Fitting a nanobody to a helix and loop of a SPOR domain

The site posed a mixed chemical problem: a binder had to cover an exposed methionine, valine and alanine on a helix while accommodating charged neighbours and an adjoining polar loop. The target was a SPOR domain-containing protein from a Gammaproteobacteria bacterium. All structures and outcomes here were computed, not measured.

Target sequence: MVGLPSGWVVRVGVFQIPENAKKRRSLLDENGFNVNLEETKLNGKTAIRVFLGPFSTEEEAERMKARAVMVTNDKAFVARYP

Starting nanobody, numbered sequentially along the chain: QVQLQESGGGLVQSGGSLRLSCAASRNLSSDSIFGWYRQAPGNQRELVASITSKGIEFYVDSVKGRFTISRDIAENTVYLQMNSLNPEDTAVYYCKGLDFLRGTTLEYWGKGTQVTVSS

Co-folded model of the target and the binder:
């Protein structure tokens, strides 16, 4: 993966329908998050993962998760990136 | 099913402190998260602070260093300690809870408590 440094991310959704990934990104953009998308697999099929970061520390990612969940009303997960 | 009840609001002079409480009628799951929002007249309701079940706290910049969110799991209560209040903090403060249960999100709101900061 080129362009983004290693670190900690907050995964805020995985969508097989691109319009749903775009809606999630737009909601988070409106709320001041730096939102990234990447291609992935869900049940063997192509999907789009929406994530925040990378952040330099796990603690920063956990704080952003606490904020993001309140915006999306949906679970989020802290993970290493890439 | 779950009711959230805020208390602790009132009138306070600039520079003063208030402690808000949000009591939940029963425990939420281990995945639950609570937050405080506020709404000033003519404005949209905005997030102020949130706290996860693990105790991870988030604050918006305008209150960071002045407000502290905390959670007493045994008492099913979330608090917002508000120090160094100024007139811009005047708003109705709402407690919000999210409970994640078997892939379902249950969203709860309190009725709000008024905080008024005089100059």

1. The first candidate carried F34Y+I56V+F58P+F100W. Binder Phe34 had grazed target Met70, while Ile56 lay against target Glu62 and Arg63, Phe58 against Ala66 and Arg67, and Phe100 against Val69, Asp74 and Lys75. The predicted effect was much weaker binding. No reliable complex emerged, and no single mutation could be blamed. The starting nanobody remained the parent sequence.

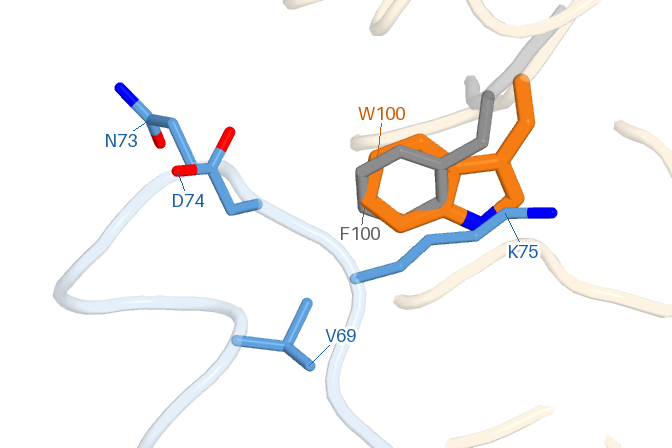
F100W near target Val69, Asn73, Asp74 and Lys75, with the old side chain gray, the new one orange and target residues blue. Only one of the repeated predictions is pictured each time, with dashes for its possible hydrogen bonds; some don't hold up in repeat predictions, and the text doesn't count them.

2. L98I altered a CDR3 leucine resting on target Val69, Met70 and Asn73. The change sharply decreased predicted affinity. The nanobody could not be placed with confidence, perhaps because branching next to the backbone fitted poorly among these neighbours.

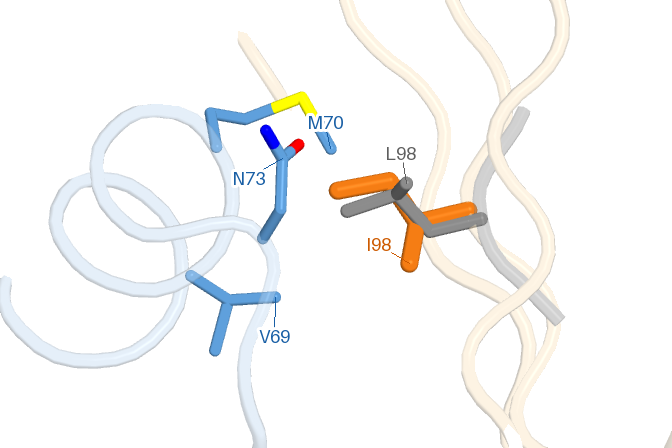
L98I beside target Val69, Met70 and Asn73.

3. G103D replaced a CDR3 glycine that had no lasting contact with the target. The computed binding verdict was favorable. Aspartate made none either, but binder Glu107 gained a hydrogen bond to target Asn73 as binder Thr105 lost its bond to that residue's backbone. The benefit was probably indirect, through loop conformation. G103D entered the parent sequence.

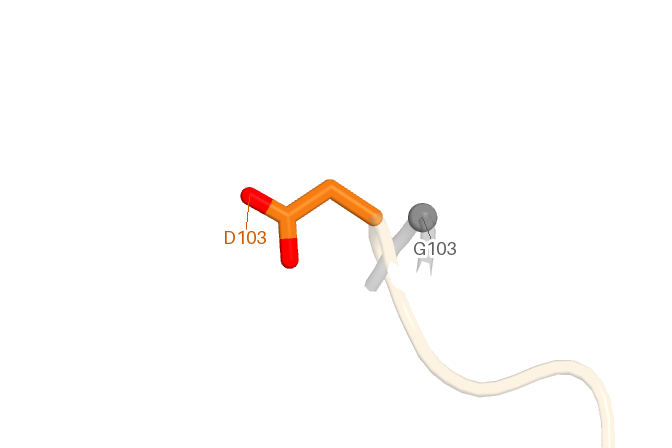
G103D, with no target residue close enough to draw.

4. L98V shortened the leucine, now lying against target Met70 and Asn73. Binding was expected to become much weaker. Valine touched Val69 and Met70 instead, and the binder lost its Asp31 salt bridge to target Lys75, along with packing of Ile33 on target Ala66 and Lys96 on Met70. In this background, the shorter side chain apparently unsettled the wider interface.

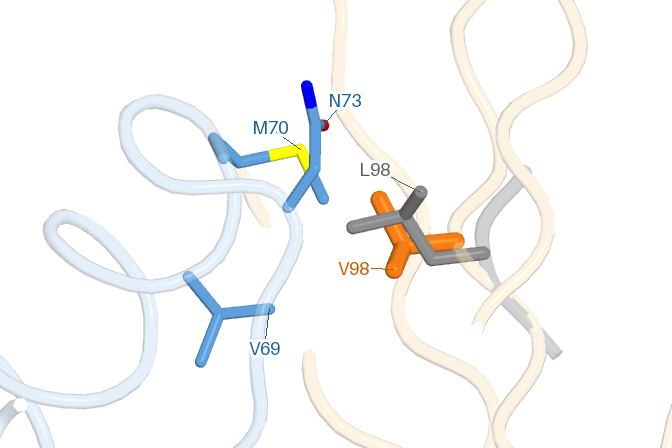
L98V beside target Val69, Met70 and Asn73.

5. In F34Y+F58W+K96Y+T105D, the outgoing Phe34 and Thr105 had only brushed target Met70 and Asn73, respectively. Phe58 had covered target Met64 and Arg67, and Lys96 had hydrogen-bonded to Asn73 and the Met70 backbone. Together the mutations greatly decreased modelled affinity. No dependable pose remained; losing the lysine's bonds was one possible cause.

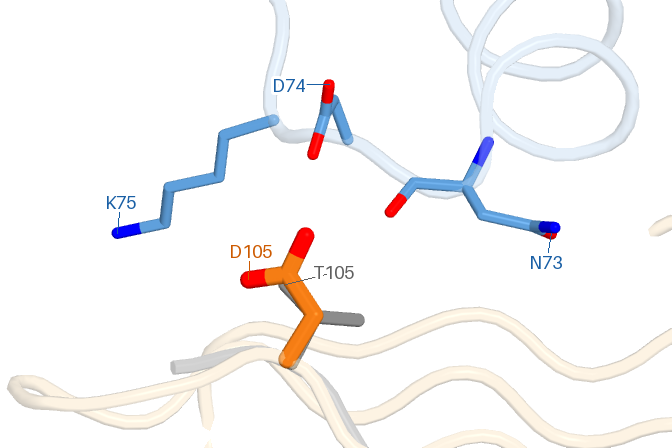
T105D overlaid on the parent pose, near target Asn73, Asp74 and Lys75.

6. F58I exchanged the CDR2 ring lying over target Met64 and Arg67 for a branched aliphatic group. The predicted verdict on binding was strongly unfavorable. Docking became uncertain, suggesting that hydrophobicity alone could not replace a flat face against those long side chains.

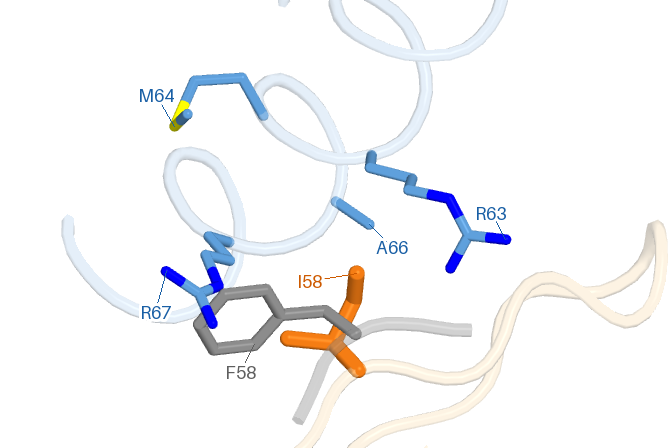
F58I beside target Arg63, Met64, Ala66 and Arg67.

7. L98Y put a phenol where leucine met target Met70 and Asn73. The computed effect was far weaker binding. There was no trustworthy pose to inspect, but the rigid ring may have been too large for this junction of helix and loop.

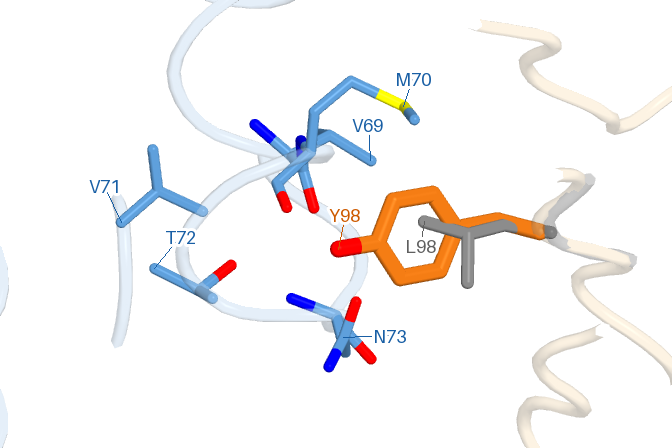
L98Y overlaid on the parent pose, near target Val69 through Asn73.

8. G35F+F58Q+T105Q+E107N spanned all three CDRs. Gly35 had skimmed target Met70 and Phe58 had covered target Met64 and Arg67, while Thr105 grazed target Asn73 and Glu107 hydrogen-bonded to it. The set steeply reduced predicted affinity. No convincing complex formed. Crowding at Met70 or loss of the ring at binder position 58 could each have contributed.

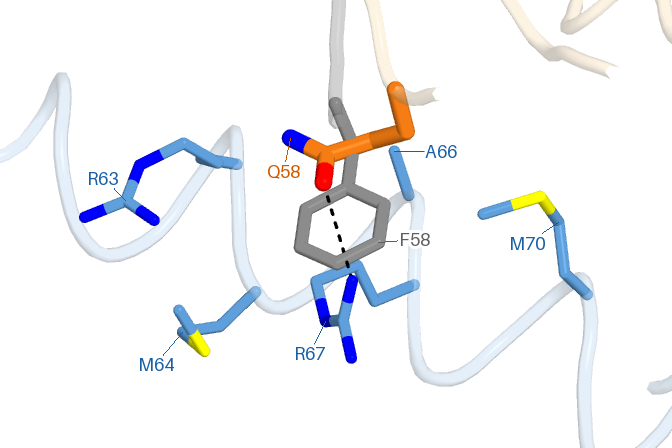
F58Q beside target Arg63, Met64, Ala66, Arg67 and Met70.

9. F100Y added a hydroxyl to the CDR3 ring resting on target Asp74 and Lys75. The modelled binding verdict was heavily unfavorable. Tyrosine kept both contacts, but binder Phe58 left target Met64 and binder Glu107 lost its bond to target Asn73. The hydroxyl may have shifted the pose; the local contacts offered no explanation.

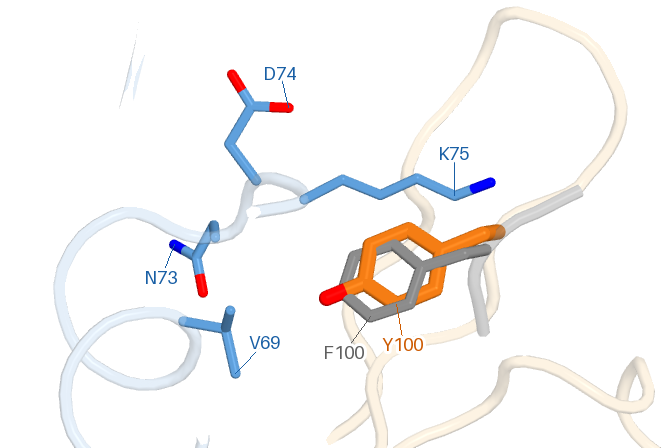
F100Y beside target Val69, Asn73, Asp74 and Lys75.

10. I33P+F34Y+I56V+L98V changed residues along the helix-binding face. Ile33 had contacted target Ala66, Val69 and Met70, and Phe34 had grazed Met70; Ile56 had met target Glu62 and Arg63, and Leu98 target Met70 and Asn73. Binding was predicted to get stronger. The replacements kept these contacts except Ala66, which binder Phe58 picked up. Binder Glu107 gained packing against Asn73, while Lys96 lost its packing against Met70. Since L98V alone had been harmful, its companions apparently changed how valine fitted, though none could be credited individually. All four joined the parent sequence.

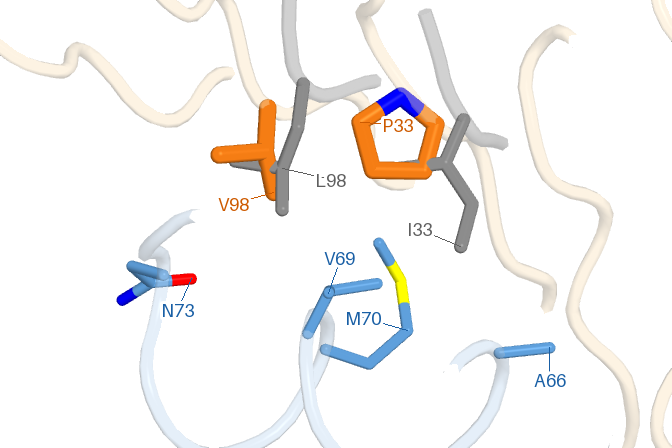
L98V and I33P beside target Ala66, Val69, Met70 and Asn73.

11. S50W enlarged a CDR2 serine that touched target Met70 and hydrogen-bonded to the backbone of target Ala66. The change greatly lowered computed affinity. Tryptophan lay against target Ala66, Arg67 and Met70 without that bond, and the binder's Asp31 salt bridge disappeared. New packing elsewhere apparently could not compensate.

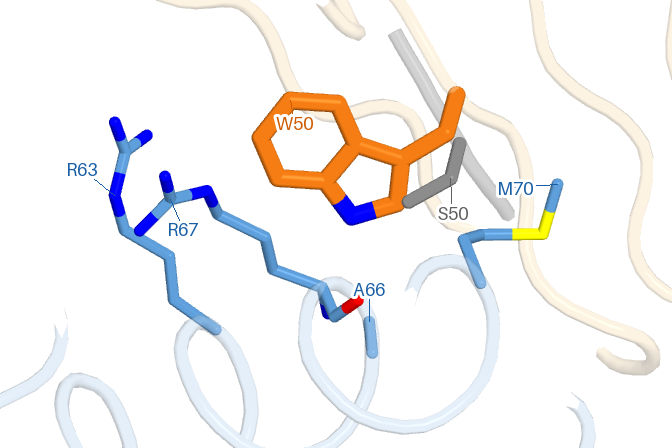
S50W beside target Arg63, Ala66, Arg67 and Met70.

12. Y34N replaced a CDR1 ring that scarcely reached target Met70. For predicted binding, the verdict was strongly unfavorable. Asparagine was equally peripheral, yet the bridge from binder Asp31 to target Lys75 broke. The ring probably supported CDR1 from within the nanobody.

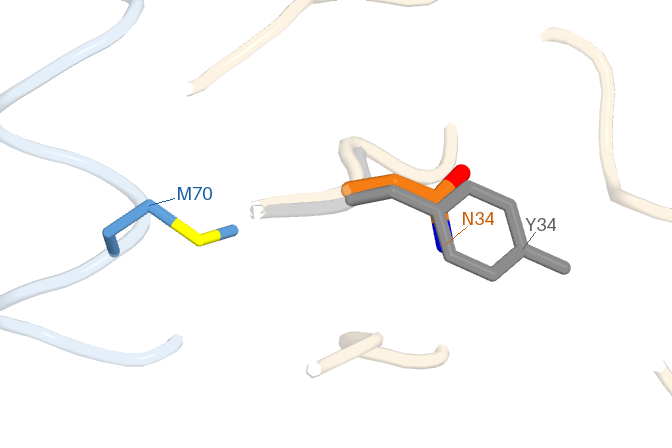
Y34N near target Met70.

13. P33L substituted the CDR1 proline sitting on target Val69 and Met70. The expected result was much weaker binding. Leucine kept both contacts, while binder Phe100 gained target Val69 and binder Phe58 lost target Ala66. That exchange hardly explained the drop; proline's compact, constrained shape may have mattered.

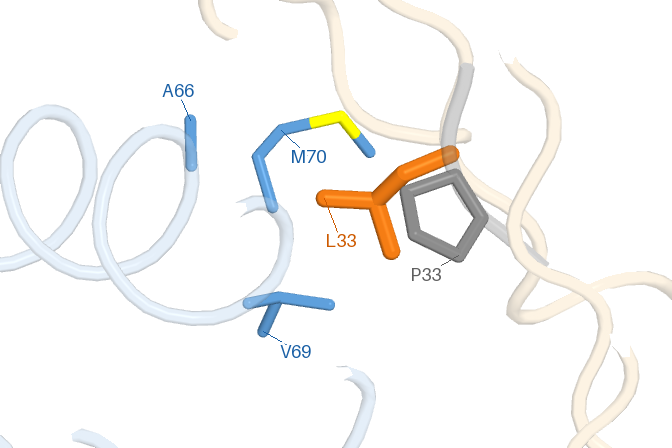
P33L beside target Ala66, Val69 and Met70.

14. Before D31T+P33A+G35H+V98M, binder Asp31 had paired with target Lys75. Pro33 had touched target Val69 and Met70, Gly35 had brushed Met70, and Val98 had met Met70 and target Asn73. The combination sharply decreased modelled affinity. With no credible pose, the lost charge could not be separated from altered packing.

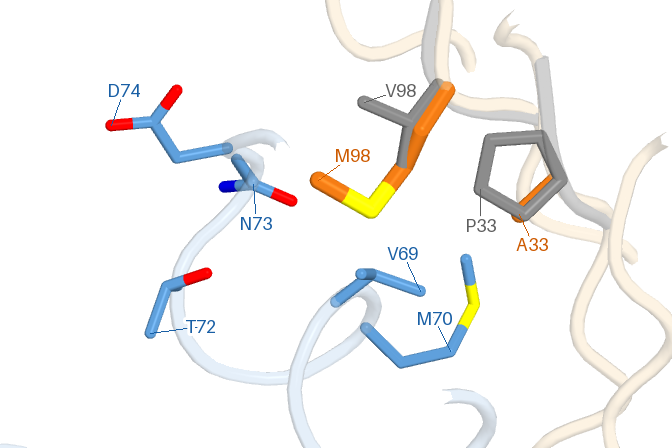
V98M and P33A overlaid on the parent pose, near target Val69, Met70, Thr72, Asn73 and Asp74.

15. F58D placed a carboxylate where the ring covered target Met64, Ala66 and Arg67. The computed binding verdict was very unfavorable. Aspartate touched target Arg63 and formed a salt bridge with Arg67, which also bonded to the backbone of binder Tyr59, but binder Ser50 lost its bond to Ala66. An exposed ion pair was probably poor compensation for aromatic packing.

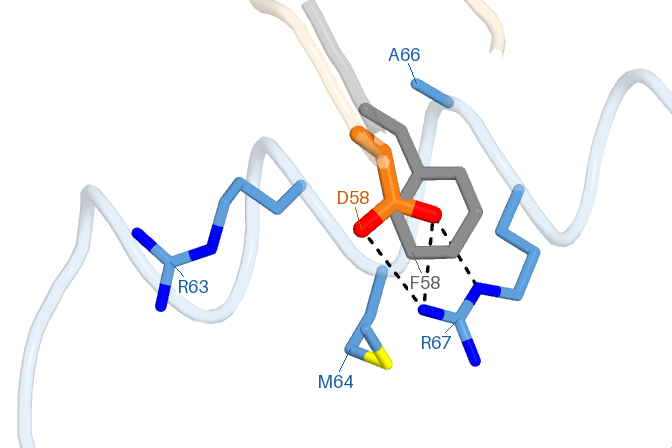
F58D beside target Arg63, Met64, Ala66 and Arg67.

16. T105S removed a methyl group from the CDR3 threonine now leaning on target Asn73. The predicted effect was stronger binding. Serine hydrogen-bonded to the Asn73 backbone, as threonine had at the start, and binder Phe100 regained target Val69. The smaller side chain may have positioned its hydroxyl more easily. T105S was kept.

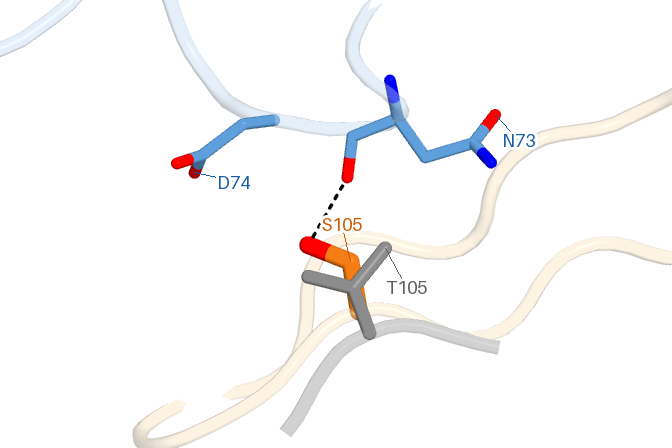
T105S beside target Asn73 and Asp74.

The best design carried I33P+F34Y+I56V+L98V+G103D+T105S. Its interface was modelled with confidence, and its predicted binding was far better than the starting nanobody's.

Final sequence: QVQLQESGGGLVQSGGSLRLSCAASRNLSSDSPYGWYRQAPGNQRELVASITSKGVEFYVDSVKGRFTISRDIAENTVYLQMNSLNPEDTAVYYCKGVDFLRDTSLEYWGKGTQVTVSS

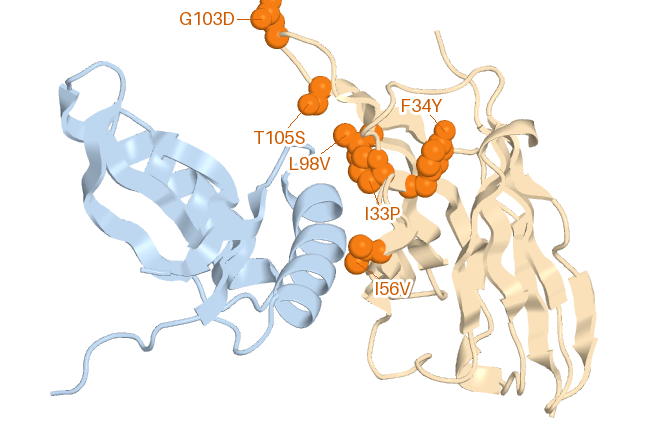
The final complex, with the target pale blue, the binder pale orange and side chains differing from the start as orange spheres.

The predictions favored compact nonpolar residues around target Met70, with binder Pro33 and Val98 joining framework Leu47, although Val98 succeeded only in combination. They favored phenylalanine on both flanks: binder Phe58 over target Met64, Ala66 and Arg67, and binder Phe100 over target Val69, Asp74 and Lys75. An aromatic residue at binder position 34 and aspartate at 103 appeared to help indirectly.

The preferred polar contacts ran from binder Tyr37 and Lys96 to the target's Met70 backbone, from a small Ser50 to its Ala66 backbone, from Lys96, Ser105 and Glu107 to its Asn73, and from an acidic Asp31 to its Lys75. The predictions argued against large rings at binder positions 50 and 98, leucine at 33, a hydroxyl on the ring at 100, and giving up Phe58, even for a salt bridge.